# Refining a minibinder against a TetR family protein

The starting design was a 65-residue minibinder that rested its second and third helices against its target, a TetR family bacterial regulatory protein from Pseudovibrio. Every structure and every effect on binding described here was computed, not measured.

Target sequence: MTKKRLAPEDWFIAGFEALAKSGPAGLKVEPIARDLQTTKGSFYWHFKDLSHFKKALLERWRVLATEDVIASVQEVGTGGDRLVALTQKATTATGDLASLKIETTIREWARHDELAAETMAQIDAHRIKYVFDALEYEGPDKQTRAQLIYAAHLGLKLLRVSAGIKGRAERHMLLNLLKIGEDNVHLQDK

Starting binder: MTQEEFQALGRSDDPDARRFYRRMVRFSRRMNPDADDGGENRVSAFGLRLAKRWEEDRQAERARR

Co-folded model of the target and the binder:
Amino acid sequence: MTKKRLAPEDWFIAGFEALAKSGPAGLKVEPIARDLQTTKGSFYWHFKDLSHFKKALLERWRVLATEDVIASVQEVGTGGDRLVALTQKATTATGDLASLKIETTIREWARHDELAAETMAQIDAHRIKYVFDALEYEGPDKQTRAQLIYAAHLGLKLLRVSAGIKGRAERHMLLNLLKIGEDNVHLQDK
Amino acid sequence: MTQEEFQALGRSDDPDARRFYRRMVRFSRRMNPDADDGGENRVSAFGLRLAKRWEEDRQAERARR
């Protein structure tokens, strides 16, 4: 019984590629099976139907989008060093662009699909909390700072695609400005 | 998963691993057409994360057998 069936991840990779190329309309069983040089029967071995596959694909994206950030900087050390490492990683040429294309498509899909919207909300909340926990600043505006850092990161990723802006200087300037703003706020209160 | 561990999939005795390797190289090239891999079939960090998940799923299936 050992037919050479694809693993679920083979289908998820093909699904991410179809999303990036054609949006959610590209998520169709027969075209994806053809791309994988396999059959619709192989799909139904893993997934009940297309709706089940879409849910599983979004859940796989949620895991990838949250685990990738945590795993890549946990070995760097403490708060400020983690943020610097994230800045350096965000300017590396290849990995960001692939995941950016997929995530941008899922954000557009989320405008019209409740599960995609819920998935992106969970990812955004998780990433903001990660930045919050990495900040060494403990003032009353810590949450606002975390949100600004994340928002700038998202915007700079889009500008990298549309305008070729890598965003290294911009990210570093933001971190420096926030440190200066911290000192001024405390001095003024006293 | 490291880039070296990914490259080893292309040389694996397991035909499923070799098939997955070829798909990941194709995926990486299609998603990053302007990237220069120097002819080495390198994949991005995101690609290495996908390969790690593939290997974990395969190991879990083997453990169930």

On the binder's helix 2, F20, M24 and F27 gathered around target I13, while R23, R26 and R30 formed salt bridges. On its helix 3, F46 and L50 covered hydrophobic surface around target L64. Each trial made substitutions in the best binder so far, called the baseline.

## Trial 1

Helix 2 received F to H at position 20 and R to G at position 23. F20 had touched target I13, while R23 had contacted target L6 and L36 and paired with target D10.

With these substitutions, predicted binding went down. The variant could not be placed reliably. Losing arginine's contacts, adding a helix-loosening glycine or making the ring more polar could each have contributed.

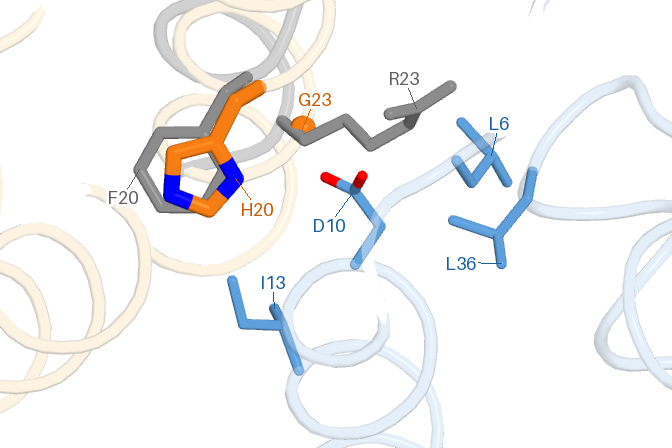
R to G at position 23 and F to H at position 20, with old side chains gray, new ones orange, and target L6, D10, I13 and L36 blue. Dashes in these pictures mark polar contacts in a single prediction; some don't hold up in repeat predictions, and the text doesn't count them.

## Trial 2

This trial combined F to K at position 20, S to A at position 44 and R to M at position 49. F20 had touched target I13, loop residue S44 had grazed target T94 and G95, and R49 had formed a salt bridge with target D68.

The modelled complex appeared far less stable than the baseline, with no dependable binding geometry. A charge beside hydrophobic surface and the removal of a salt bridge were both plausible costs.

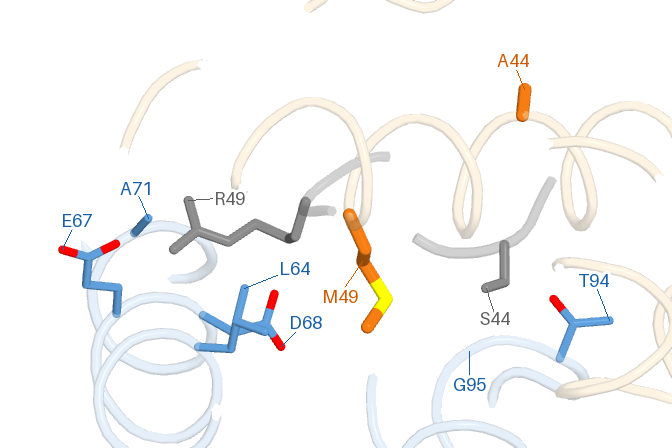
R to M at position 49 and S to A at position 44, overlaid on the earlier pose near target D68, T94 and G95.

## Trial 3

The substitutions were A to D at position 35, F to W at position 46 and L to M at position 50. Loop residue A35 had lacked a steady partner. F46 had nestled against target W61, L64, S99 and I102, and L50 against target I13, F16 and L64.

Together they were predicted to disfavor binding. W46 and M50 reached additional residues, but binder R49 lost its salt bridge and binder M31 left target I102. The bulkier ring may have displaced neighboring contacts.

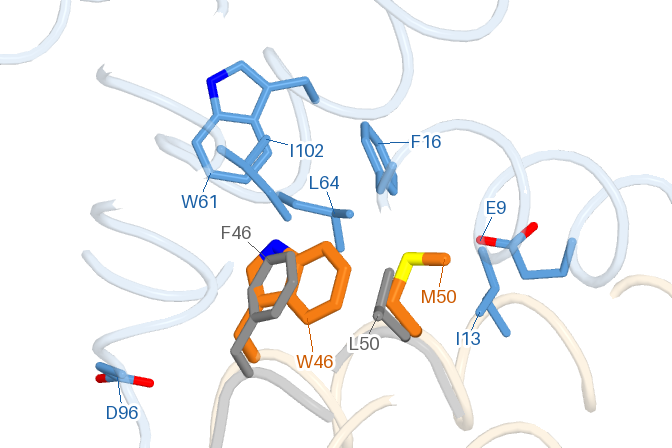
F to W at position 46 and L to M at position 50, among target I13, F16, W61, L64 and I102.

## Trial 4

R to K at position 26 accompanied N to I at position 32. R26 had paired with target D35, and N32, in the loop after helix 2, had brushed target L97 and A98.

Predicted binding trailed that of the baseline. The variant's placement was too uncertain for contacts to explain why.

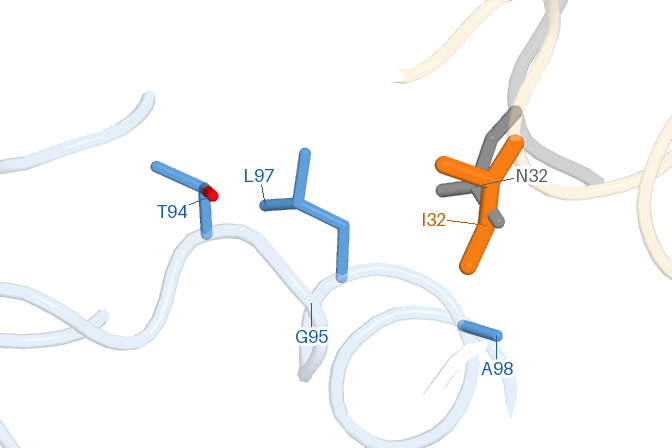
N to I at position 32, near target T94, G95, L97 and A98.

## Trial 5

Next came R to H at position 53 and R to Q at position 65. On helix 3, R53 had sat near the similarly charged target R60, while terminal R65 had made no lasting contact.

Predicted binding went up, and this variant became the baseline. H53 lay against target E9 and R60 and hydrogen-bonded to target E67. Binder S44 gained a hydrogen bond to the backbone of target G95, and Q65 only skimmed target R5. Relief of charge repulsion was a likely reason, although neither substitution was tested alone.

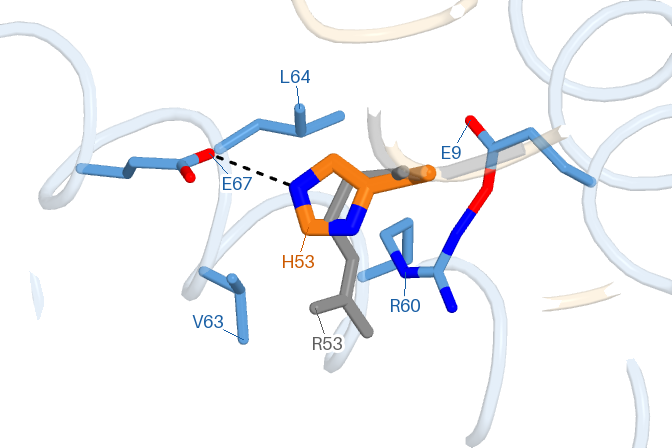
R to H at position 53, beside target E9, R60 and E67.

## Trial 6

The single substitution was R to W at position 58, on helix 3. R58 had touched target A7 and hydrogen-bonded to the backbone of target R5.

The modelled complex appeared about as stable as the baseline, which was kept. W58 spread across target R5, L6 and A7, perhaps trading the hydrogen bond for packing of similar value.

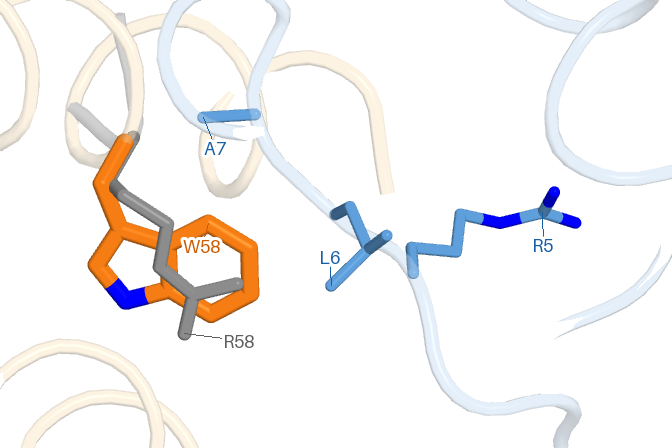
R to W at position 58, alongside target R5, L6 and A7.

## Trial 7

This trial made R to Q at position 19, M to I at position 31 and R to P at position 58. R19 had been near target K4, M31 had fitted among target A20, A98, K101 and I102, and R58 had contacted target R5 and A7.

The set was predicted to disfavor binding strongly, and no trustworthy pose emerged. Proline may have disrupted helix 3, and branched isoleucine may have lacked methionine's reach.

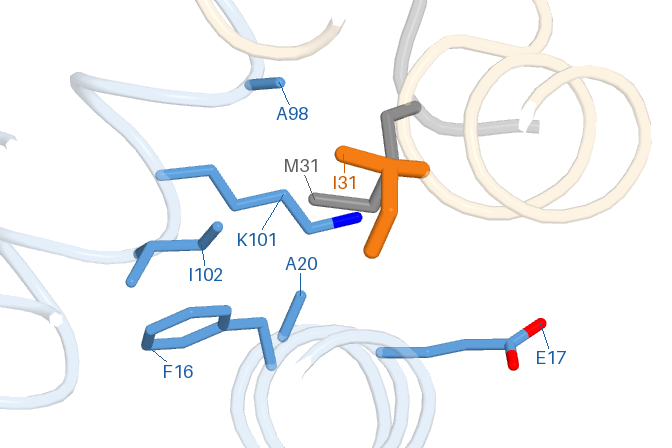
M to I at position 31, among target A20, A98, K101 and I102.

## Trial 8

Helix 3 received W to F at position 54. W54 had rested on target E9 and hydrogen-bonded to target D10.

Predicted binding fell short of the baseline's. F54 touched target E9, F12, I13 and R60 but could not form that hydrogen bond, and binder L50 and H53 each lost some packing. A ring bearing a polar group probably suited these acidic surroundings better.

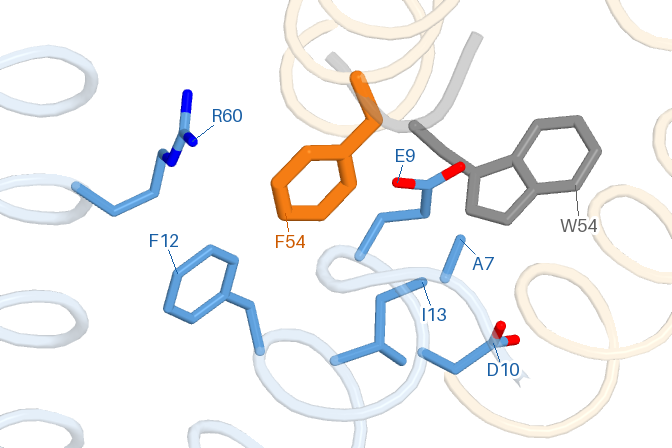
W to F at position 54, near target E9, D10, F12, I13 and R60.

## Trial 9

D to Y at position 16 was paired with M to Q at position 31, both on helix 2. D16 had grazed target K4, and M31 had occupied the patch formed by target A20, A98, K101 and I102.

Computed binding went down. Y16 gained contacts along target K4 to L6, but Q31 retained only target A98. A polar amide was probably a poor replacement for methionine's hydrophobic tip.

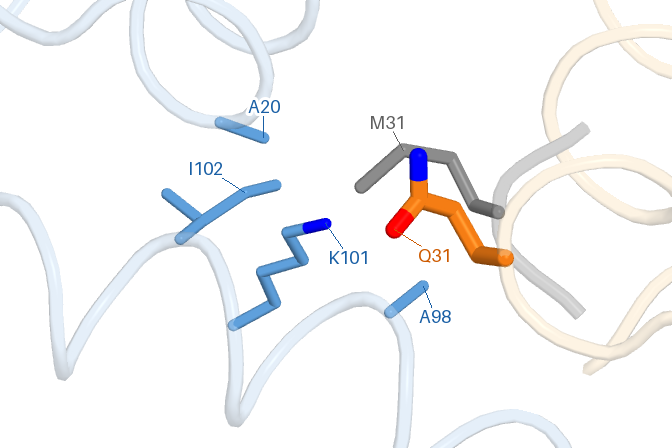
M to Q at position 31, with target A20, A98, K101 and I102.

## Trial 10

The substitutions were S to Q at position 44 and F to W at position 46. S44 had hydrogen-bonded to the backbone of target G95, and F46 had contacted target W61, L64, A98, S99 and I102.

The predicted complex appeared much less stable than the baseline. Q44 lost the hydrogen bond, W46 left target L64 and A98, and binder M31 loosened its hold. Two enlarged side chains so close together may have crowded the site.

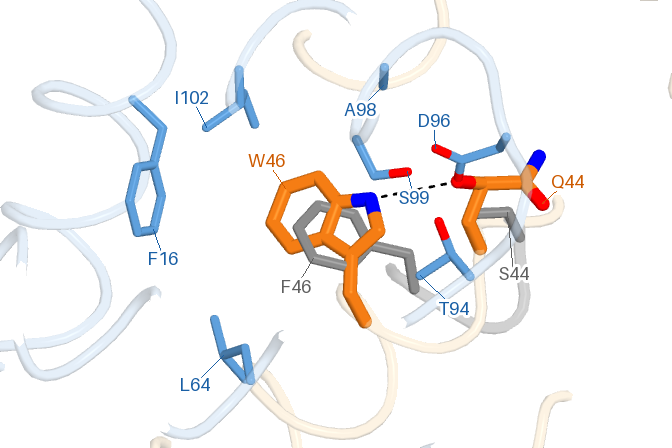
F to W at position 46 and S to Q at position 44, near target L64, T94, D96, S99 and I102.

## Trial 11

Helix 3 received D to Y at position 57. D57 had touched target P8 and hydrogen-bonded to the backbone of target E9, close to that residue's negative charge.

The substitution was predicted to favor binding and was carried forward. Y57 lay against target A7 and P8. Removing repulsion and covering these small nonpolar residues apparently outweighed the lost hydrogen bonding.

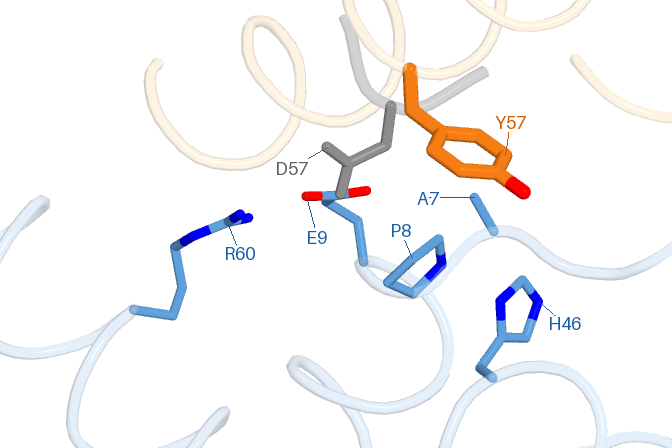
D to Y at position 57, beside target A7, P8 and E9.

## Trial 12

F to P at position 27 accompanied Y to R at position 57. F27 had leaned on target I13 and E17, and Y57 on target A7 and P8.

Predicted binding trailed the baseline's by a wide margin, leaving no credible docked arrangement. Both aromatic rings were gone, and proline probably distorted helix 2.

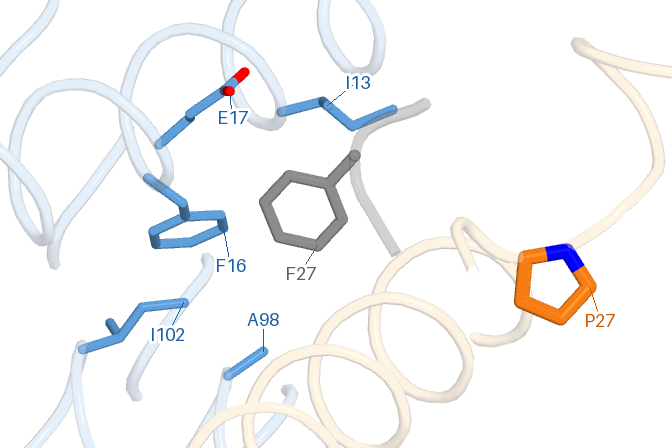
F to P at position 27, overlaid on the earlier pose near target I13, F16 and E17.

## Trial 13

This trial combined M to L at position 24, W to Y at position 54 and R to L at position 62. M24 had touched target I13, W54 had touched target E9, and R62 had lacked a steady partner.

Predicted binding went up, and all three entered the baseline. L24 kept its contact, Y54 added target A7, and L62 stayed clear of the interface. The backbone of target R5 now hydrogen-bonded to binder D16 instead of R58. Tyrosine's polar ring may have suited the site, but the credit could not be assigned.

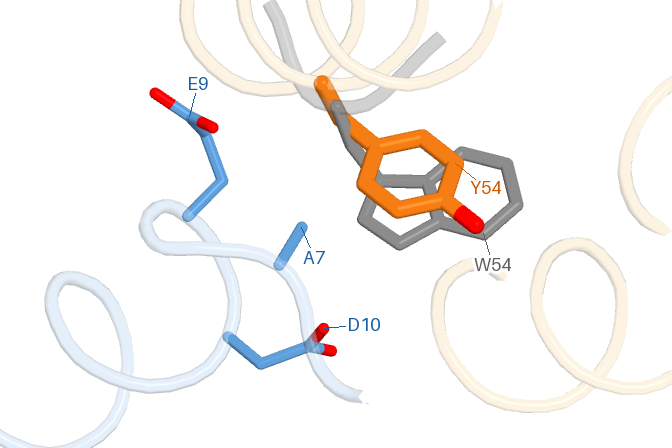
W to Y at position 54, near target A7, E9 and D10.

## Trial 14

The substitutions were F to I at position 20 and S to L at position 44. F20 had covered target E9 and I13, and S44 had sat against target G95.

The modelled complex appeared less stable than the baseline. I20 shifted from target I13 toward target D10, and L44 only brushed target T94 and A98. Lost hydrophobic cover or excess bulk in the loop could have been responsible.

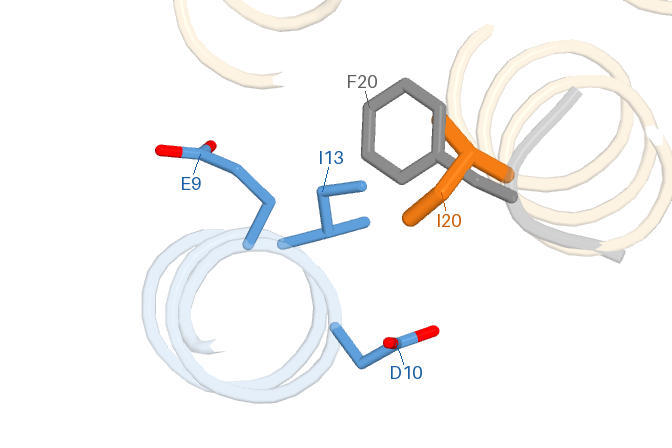
F to I at position 20, with target E9, D10 and I13.

## Trial 15

Here M to Q at position 31 joined F to Y at position 46 and K to E at position 52. M31 had contacted target A20, A98 and K101, F46 had filled the site around target W61, and K52 had paired with target E67.

The combination was predicted to disfavor binding. Q31 held only target A98, Y46 lost target F16, S99 and I102, and E52 had no steady partner. Added polarity at hydrophobic sites and a reversed charge were both likely penalties.

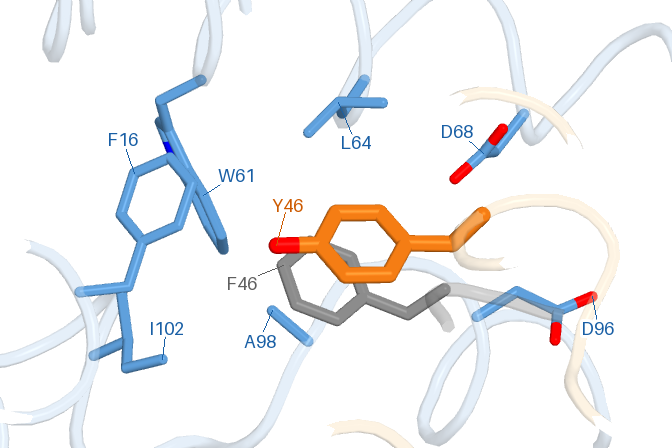
F to Y at position 46, among target F16, W61, L64, D68 and I102.

## Trial 16

A to I at position 35 came with E to W at position 61. A35 had made no lasting contact, and E61, late in helix 3, had grazed target R5.

Predicted binding resembled that of the baseline, so neither was kept. W61 settled against target R5 while I35 remained unengaged. Losses at binder M31 and L50 may have offset any gain.

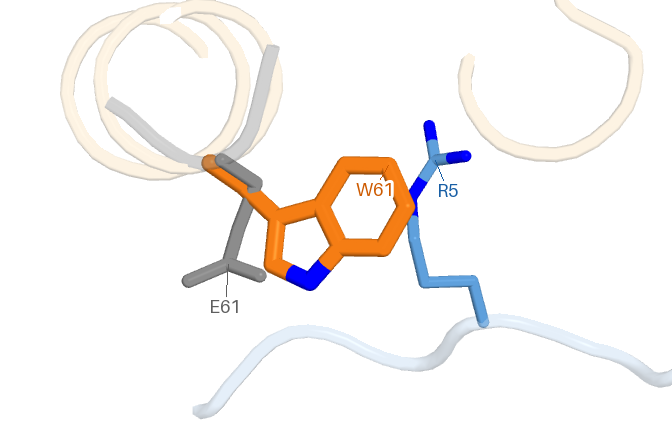
E to W at position 61, beside target R5.

## Trial 17

N to I at position 32 was now tried alone. In this baseline, N32 had hydrogen-bonded to the backbone of target A98.

Computed binding went down. I32 touched target L97 and A98, and binder K52 lost its salt bridge. Nonpolar packing apparently did not make up for asparagine's hydrogen bond.

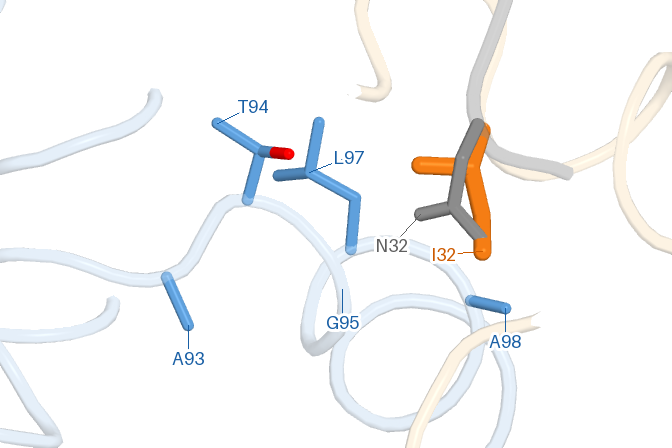
N to I at position 32, near target G95, L97 and A98.

## Trial 18

The substitutions were N to F at position 32, A to L at position 35 and R to L at position 49. N32 had bonded to the backbone of target A98, A35 had been unengaged, and R49 had paired with target D68.

The modelled complex appeared less stable than the baseline. F32 touched target D96 and A98, L35 reached target T94, and L49 lay against target E67 and D68. Hydrophobic groups probably could not repay the polar interactions they replaced.

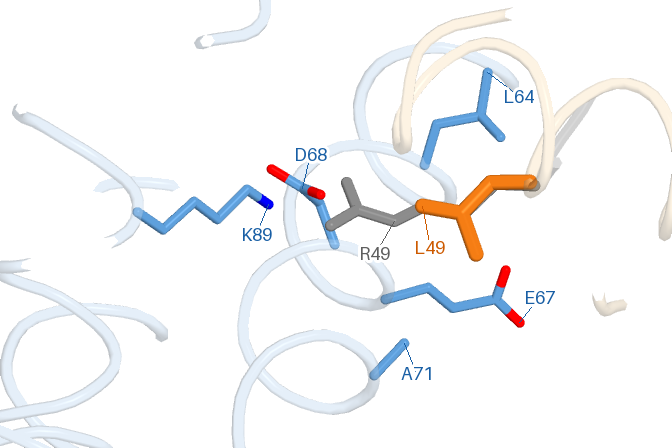
R to L at position 49, near target L64, E67 and D68.

## The best design and its lessons

The best design came from trial 13, with predicted binding far better than at the start and a confidently modelled interface. It carried L24, H53, Y54, Y57, L62 and Q65.

Final binder: MTQEEFQALGRSDDPDARRFYRRLVRFSRRMNPDADDGGENRVSAFGLRLAKHYEEYRQAELARQ

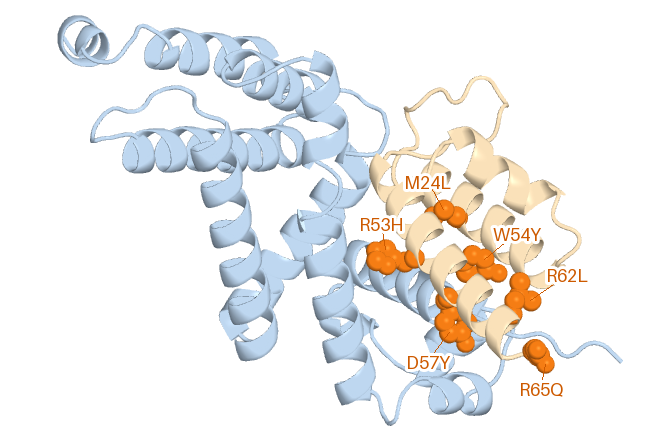
The whole final complex, with the target pale blue, the binder pale orange and the substituted side chains as orange spheres.

The predictions favored a hydrophobic center, with binder F20, L24, F27 and L50 around target I13, M31 reaching target A20 and A98, and F46 against target W61, L64 and I102. Around it they favored polar partners: binder R23, R30, R49 and K52 facing acidic residues, and N32 bonding to the target backbone. On the binder's helix 3, they preferred histidine at 53, an aromatic ring with a polar group at 54, and tyrosine at 57.

Single substitutions supported the preferences at positions 32, 54 and 57, whereas the others rested on combined substitutions or contacts alone. With that caution, the predictions favored avoiding proline or glycine in the contacting helices, extra bulk at binder positions 44 and 46, polar replacements at 20 and 31, and like charges facing target E9 or R60.